# Nanobody variants against a RelE/ParE family toxin

The target was a type II toxin-antitoxin system RelE/ParE family toxin from Myxococcota.

Target sequence: MKRTLRVLPDAEAELQSAAMWYEEKRRGLGIEFVAVVDRAFQSVLENPEACPVWRPDRPYRKRLLKRFPYVVFFSVDAATVEIVAVAHAKRRPGYWLDRRR

Starting nanobody, numbered sequentially along the chain: QVQLQESGGGLVQPGGSLRLSCIASGRTSSINFMGWFRQVPGKERTFVSGIGLLFNTTYYVNSVKGRFTISRDRAKNTVYLQMNSLKPEDTAVYYCAALQLRSLATYWGQGTQVTVSS

The predicted pose of the binder on its target:
């Protein structure tokens, strides 16, 4: 049975803010960013276990984006892949940890 | 090669609504993103809203968030832009666009006029 993908509101907001920032830098670049994130979400949903664990003691995995300095952080269980962050690579590690519960 | 056909533009009073449609045909399997740009005479075309075609990831510029909703019908290769609470500043020619990431090719429709005035 396939898992569902859920994107937390804060992760969606991060995606939107990043896309706007890139679009202001060059027309069409924000569009490219969203398309790359969209492909990353599909890849994570199809094979979440192929993505590296973020830290040994935490139930989160990471997926680096192609072409952009961003990382998708997510958790996975039997039913759901949950996107908790679309984070710029230079942000403080784990700043998103309090988004769940 | 991808062809895009817009429809749904028109004249509407402030506060009104319009729904734009964009039908894609041709080699559509290689398209990663579809969306809408708008252009006011004498200014460059600017992004409005778009949707990623693998997971329906959406994006809106701030000036339209909460008023515009993008969606798609995968079976019909069609993307919709529901435009509510329209303002005179939304007056523009609206263009459908499709992006193929591998080549960075962008395909454009012919445009549809949206006019918001009393």
């Amino acid at each position: 049975m396939k898992r569902t993908l859920r994107v937390l509101p804060d992760a969606e907001a991060e995606l939107q803010s990043a896309a706007m920032w890139y679009e202001e830098k060059r027309r069409g670049l924000g569009i490219e960013f969203v398309a790359v994130v969209d492909r990353a979400f599909q890849s994570v949903l199809e094979n979440p276990e192929a993505c590296p664990v973020w830290r040994p003691d935490r139930p989160y995995r990471k997926r680096l984006l192609k072409r952009f300095p961003y990382v998708v952080f997510f958790s996975v269980d039997a039913a759901t892949v949950e996107i908790v962050a679309v984070a710029h690579a230079k942000r403080r590690p784990g700043y998103w940890l309090d988004r769940r519960r | 090669q991808v062809q895009l056909q817009e429809s749904g533009g028109g004249l509407v009073q402030p506060g009104g609504s319009l729904r734009l449609s964009c039908i894609a045909s041709g080699r559509t399997s290689s398209i990663n993103f579809m969306g809408w740009f708008r252009q006011v005479p004498g200014k460059e075309r600017t992004f409005v809203s778009g949707i990623g075609l693998l997971f329906n990831t959406t994006y809106y510029v701030n000036s339209v968030k909460g008023r515009f909703t993008i969606s798609r019908d995968r079976a019909k290769n069609t993307v919709y832009l529901q435009m509510n609470s329209l303002k005179p500043e939304d007056t523009a020619v609206y263009y459908c666009a499709a992006l193929q990431l591998r080549s960075l090719a962008t395909y454009w429709g012919q445009g549809t006029q949206v006019t918001v005035s009393s």

All structures and outcomes here were predicted by computation, and none was measured.

## 1. Y59S

Y59S, in CDR2, came out behind the starting template in the prediction. The tyrosine had rested against the target's Q16, A19, M20 and V34 and hydrogen-bonded to the M20 backbone. The serine variant had no reliable placement, possibly because so short a side chain could not cover that patch.

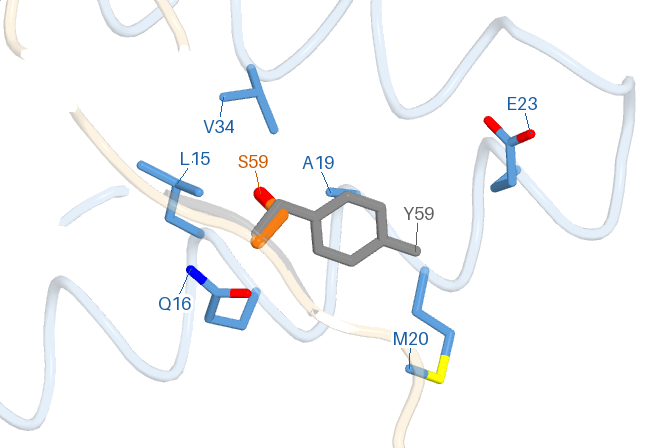
Y59S laid onto the template's pose near target Q16, M20 and V34, with the old side chain gray, the new one orange and target residues blue. Dashes in these pictures mark polar contacts in a single prediction; a bond that most other predictions lack is treated as absent in the text.

## 2. Y59H

Y59H also fell behind, and its binding geometry was uncertain. Histidine kept an aromatic ring, but a smaller, more polar one, which probably suited the target's A19, M20 and V34 less well.

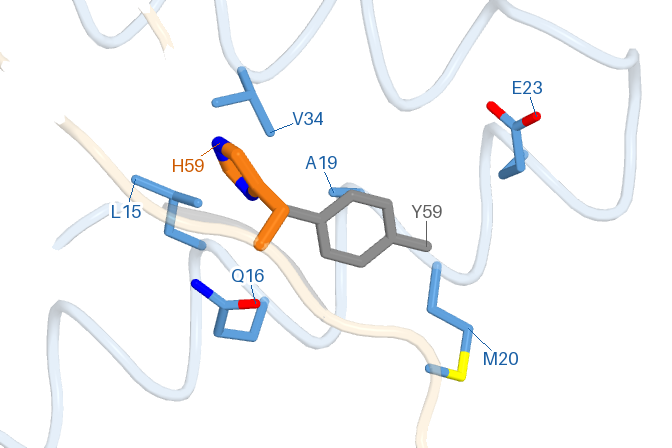
Y59H overlaid on the template's pose beside target A19, M20 and V34.

## 3. L53D

The prediction put L53D, in CDR2, behind the template. The leucine had only grazed the target's D38. No dependable complex emerged with aspartate, perhaps because it brought a second negative charge close to that residue.

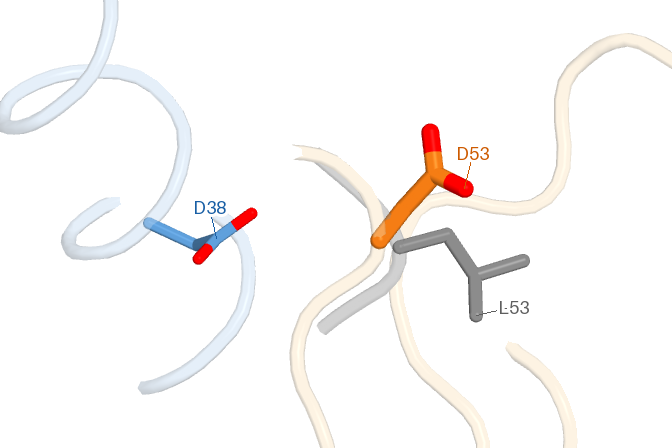
L53D with target D38.

## 4. N56E

N56E, in the same loop, came out behind. The asparagine had hydrogen-bonded to the target's D38 through its backbone, whereas the variant could not be placed with confidence. Repulsion between glutamate and D38 was one possible cause.

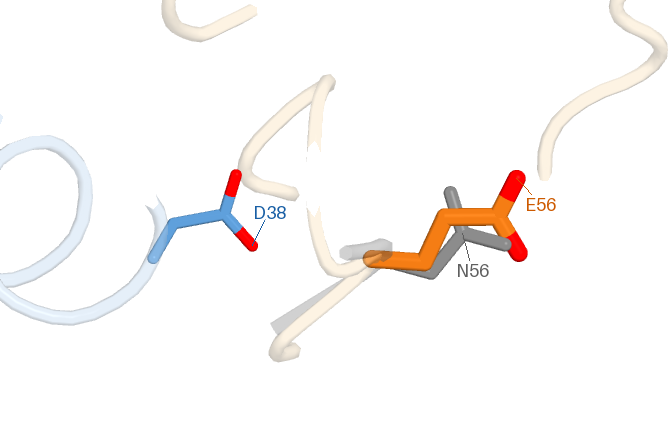
N56E superimposed on the template's pose near target D38.

## 5. Y59K

With Y59K, the design again trailed the template and lacked a trustworthy pose. Lysine had length but offered a flexible, charged chain where a flat ring had been. Together with serine and histidine, it suggested that the target surface around V34 preferred a broad, largely nonpolar partner.

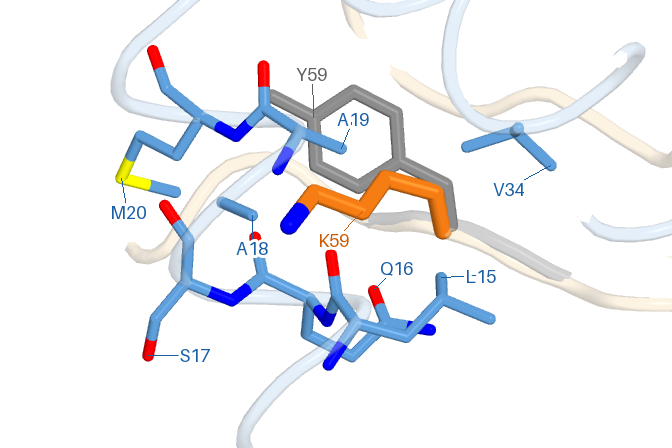
Y59K laid onto the template's pose among target L15, Q16, M20 and V34.

## 6. N32V

N32V, in CDR1, landed behind in the prediction. The asparagine had made only glancing contact with the target's A35 and R39, and the variant's placement was unresolved. Valine may have been a poor neighbor for the arginine, having no polar group to offer it.

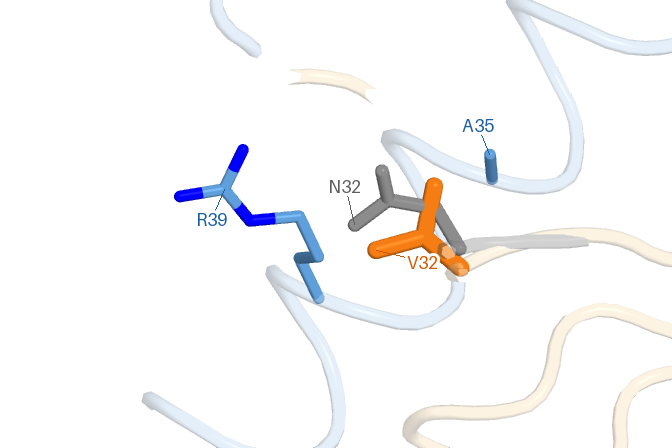
N32V overlaid on the template's pose beside target A35 and R39.

## 7. G52N

The CDR2 change G52N came out behind. Glycine had sat at the edge of contact with the target's D38, and asparagine yielded no convincing complex. The space between the loop and the target helix may have been too tight for it.

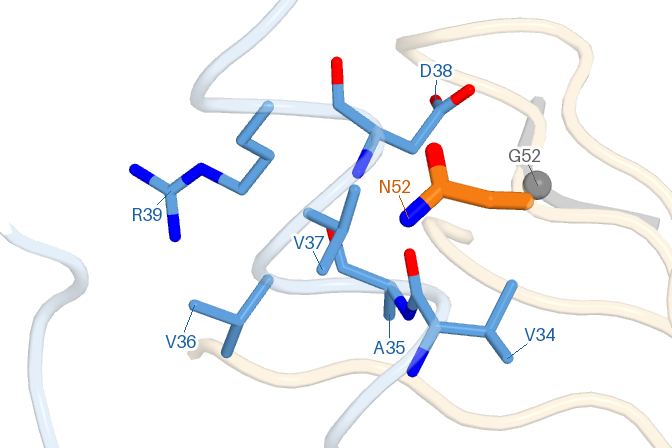
G52N superimposed on the template's pose near target V34, A35 and D38.

## 8. F55P

F55P, also in CDR2, finished behind the template. The phenylalanine had nestled against the target's L5, F41 and L45 while its backbone hydrogen-bonded to D38. Proline lacks a backbone NH and restricts loop shape, either of which could explain why the variant had no reliable pose.

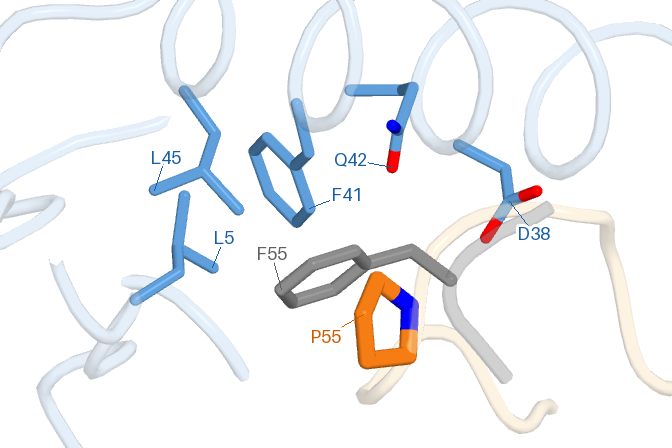
F55P laid onto the template's pose with target L5, D38, F41 and L45.

## 9. N56L

The prediction placed N56L behind, with no clear binding geometry. Since uncharged leucine lost ground as glutamate had, repulsion from the target's D38 could not account for both. Asparagine may have supported a loop shape that presented the backbone to D38.

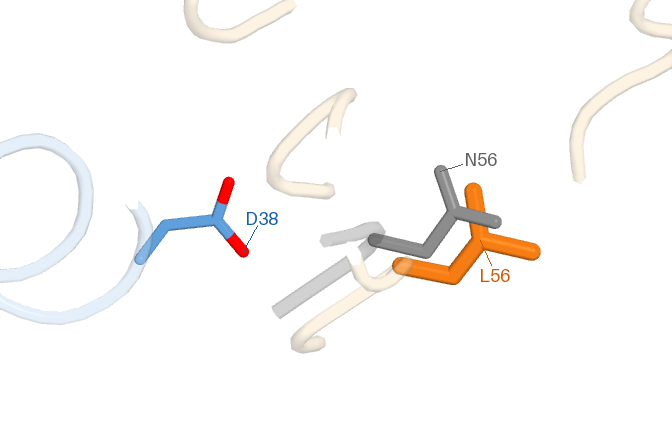
N56L with target D38.

## 10. Y59H+L104V

Y59H+L104V came out behind and gave no credible pose. The binder's L104, in CDR3, had only brushed the target's E32 and R67. Y59H had already fallen behind alone, presumably by weakening the ring contact around V34, so little could be learned about the valine.

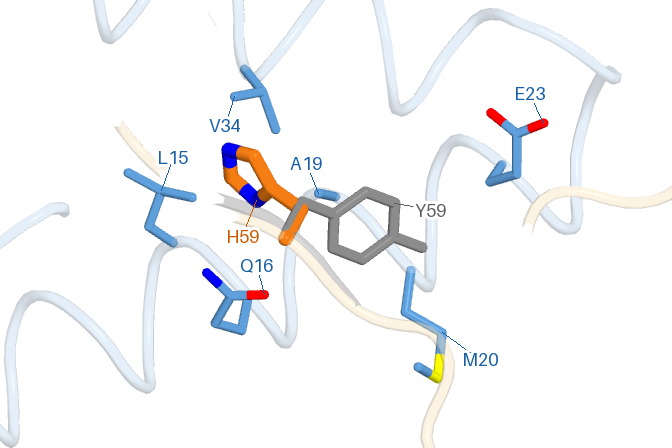
Y59H from this pair, overlaid on the template's pose near target Q16, M20 and V34.

## 11. L54R

L54R, in CDR2, trailed in the prediction. The leucine had lain against the target's R39, with a backbone hydrogen bond to D38. The variant's placement was uncertain, plausibly because it put one arginine beside another.

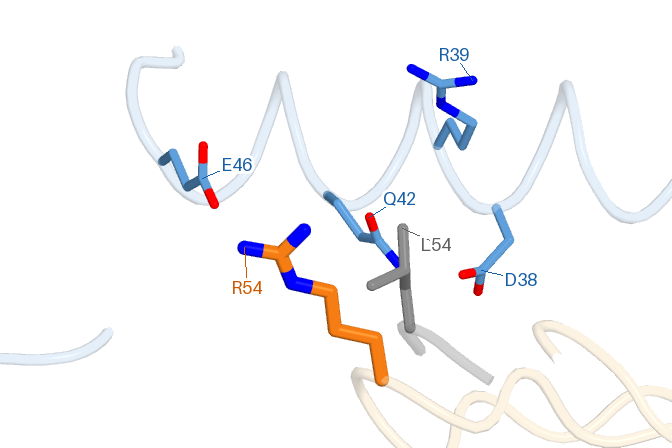
L54R with target D38, R39, Q42 and E46.

## 12. N32D+G52A+F55T+T106I

N32D+G52A+F55T+T106I came out far ahead in the prediction and became the template. The binder's D32 formed a salt bridge with the target's R39, which asparagine had scarcely reached. A52 settled against D38, apparently small enough to fit there.

The binder's T55 kept the backbone hydrogen bond to the target's D38 and added another, as a hydroxyl readily can with a carboxylate. It still touched L5 and F41, and met D38 and Q42 in place of L45. In CDR3, I106 reached the target's G28, where threonine had made no lasting contact.

Elsewhere, the binder's L101 gained contact with R39, while its N56 and T57 lost their hydrogen bonds to D38. No single change could be credited with the gain.

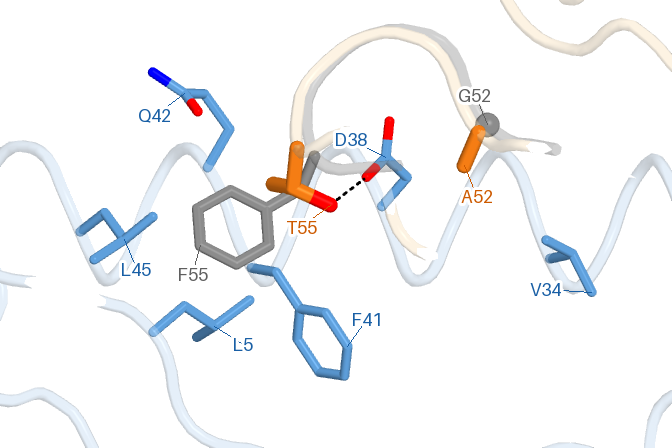
F55T and G52A with target L5, D38, F41 and Q42.

## 13. L101V

L101V, in CDR3, fell far behind the new template. The leucine had spanned the target's E32, A35, V36 and R39. Valine, shorter and branched nearer the backbone, probably could not reach across that helix face, and no dependable pose was found.

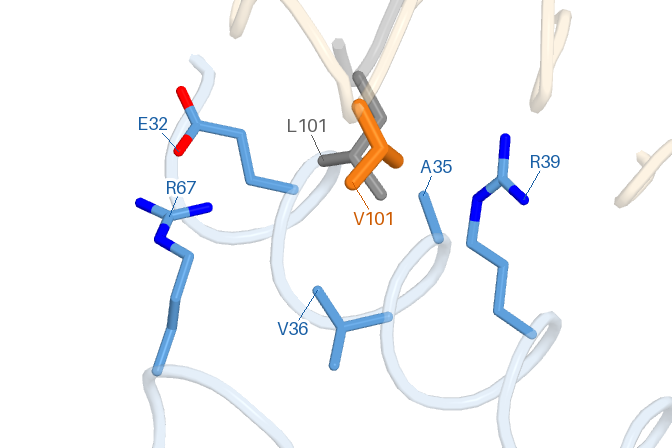
L101V with target E32, A35, V36 and R39.

## 14. L54F

The prediction put L54F ahead, and it was carried forward. Like leucine, phenylalanine touched the target's D38 and Q42 and kept the backbone hydrogen bond to D38, but it exchanged R39 for L45. The larger ring plausibly helped by covering this hydrophobic residue, which position 55 no longer touched.

Other contacts shifted too. The backbone hydrogen bond to the target's Q16 passed from the binder's Y60 to T58, and Y59 gained contact with Q16. The binder's T55 lost Q42, and its L101 lost E32.

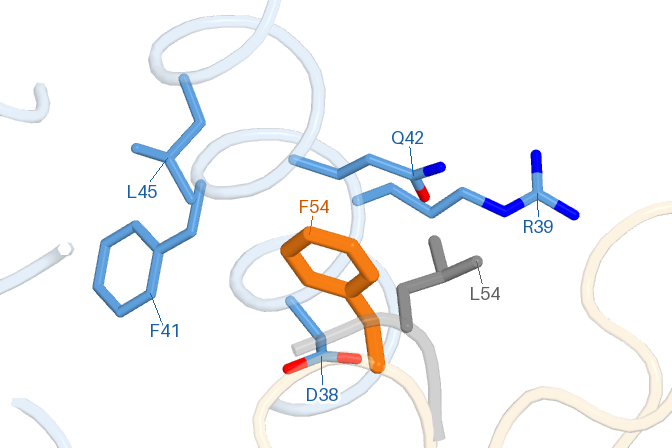
L54F with target D38, R39, Q42 and L45.

## 15. F54L+L99A

F54L+L99A came out far behind, without a reliable placement. The first change removed the ring that had reached the target's L45, and the second shortened a CDR3 leucine that had leaned on I31 and E32. The variant amounted to the previous template plus L99A, and that template had held a pose, so the alanine was the likelier cause of the uncertainty.

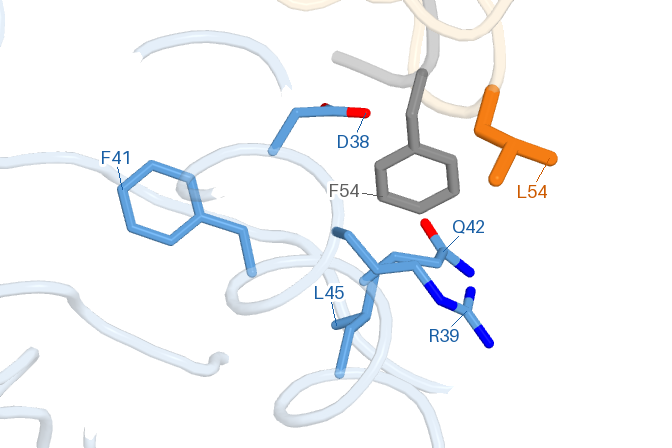
F54L with target D38, Q42 and L45.

## 16. L104G

L104G moved ahead in the prediction and became the template. Leucine had only skimmed the target's E32 and R67, and glycine made no persistent contact, while the binder's framework residue F47 gained contact with M20. These contacts did not clearly explain the gain, though glycine may have let CDR3 relax.

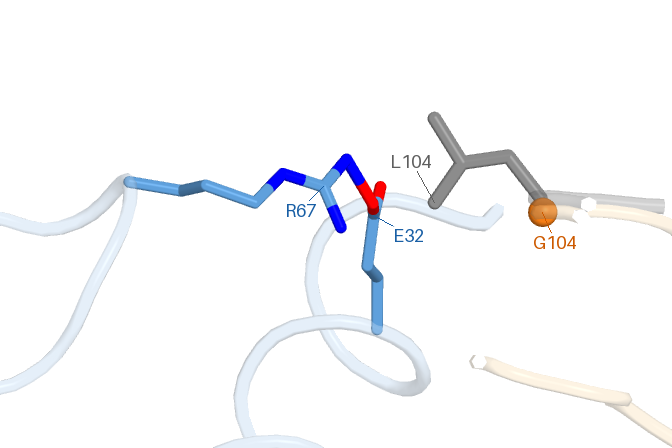
L104G with target E32 and R67.

## 17. A52Q

With A52Q, the design dropped far behind. Alanine had fitted against the target's D38, whereas glutamine left the complex unresolved. Like asparagine before it, the longer amide probably overfilled a space suited to a very small residue.

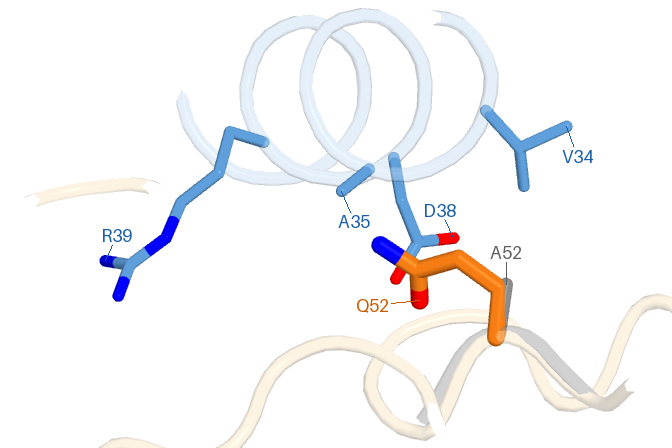
A52Q laid onto the template's pose near target V34, A35, D38 and R39.

## 18. T57L+Y59F

T57L+Y59F came out ahead in the prediction, and both changes were kept. Threonine had by now only grazed the target's E12 and Q16, while leucine lay against E12, presumably along its carbon chain. F59 retained the tyrosine's contacts with L15, Q16 and V34.

The hydrogen bond to the target's M20 was already absent in this template, so the hydroxyl appeared dispensable as long as the ring stayed. The two changes were not tested separately.

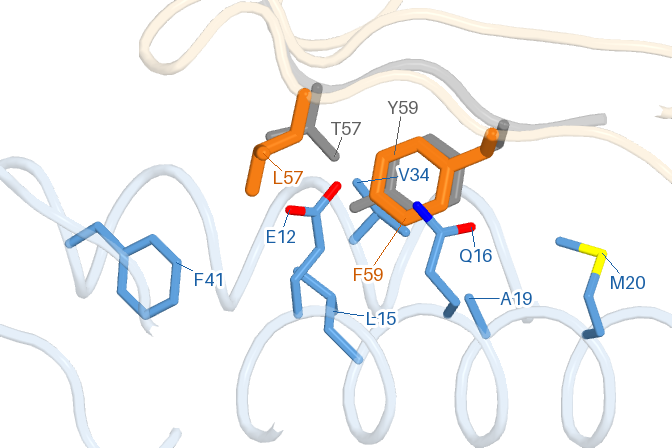
T57L and Y59F with target E12, L15, Q16 and V34.

## The final design

Variant 18 was the best overall, far ahead of the start and with a confidently predicted interface. It carried N32D+G52A+L54F+F55T+T57L+Y59F+L104G+T106I.

Final sequence: QVQLQESGGGLVQPGGSLRLSCIASGRTSSIDFMGWFRQVPGKERTFVSGIALFTNLTFYVNSVKGRFTISRDRAKNTVYLQMNSLKPEDTAVYYCAALQLRSGAIYWGQGTQVTVSS

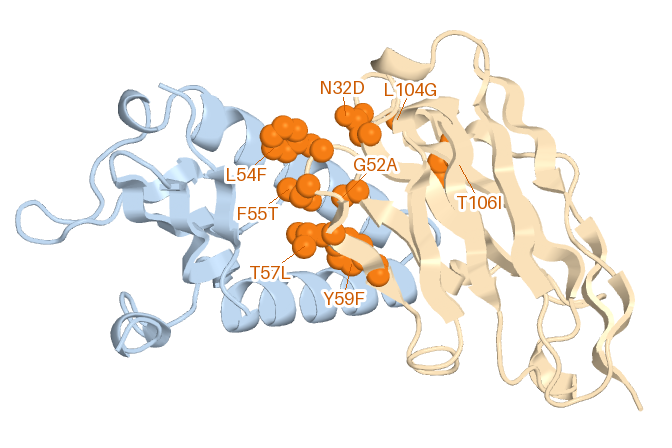
The final complex, with the target pale blue, the binder pale orange and side chains that differ from the start as orange spheres.

## What this target wants from a binder

The predictions favored a mostly hydrophobic surface laid across the target's helices, with a polar anchor at D38. That aspartate took hydrogen bonds from the binder's backbone at 54 and 55 and a further one from T55. Nearby, the favored design had a small alanine at binder position 52, an aspartate at 32 to pair with the target's R39, and an aromatic ring at 54 reaching the target's Q42 and L45.

Binder position 59 favored a large, uncharged ring against the target's L15, Q16 and V34, with L57 covering E12 and the T58 backbone bonding to Q16. The binder's F33, F37, F47 and L99 surrounded the target's I31, although of these only L99 was varied. Full-length leucines were favored at 99 and 101, the latter lying across the target's A35, V36 and R39, while glycine beat leucine at 104.

The predictions argued against amide side chains at binder position 52, proline at 55, replacing N56 with glutamate or leucine, and small, strongly polar or charged residues at 59. They also disfavored valine at 32, shortening the leucines at 99 and 101, and like charges placed beside the target's D38 or R39.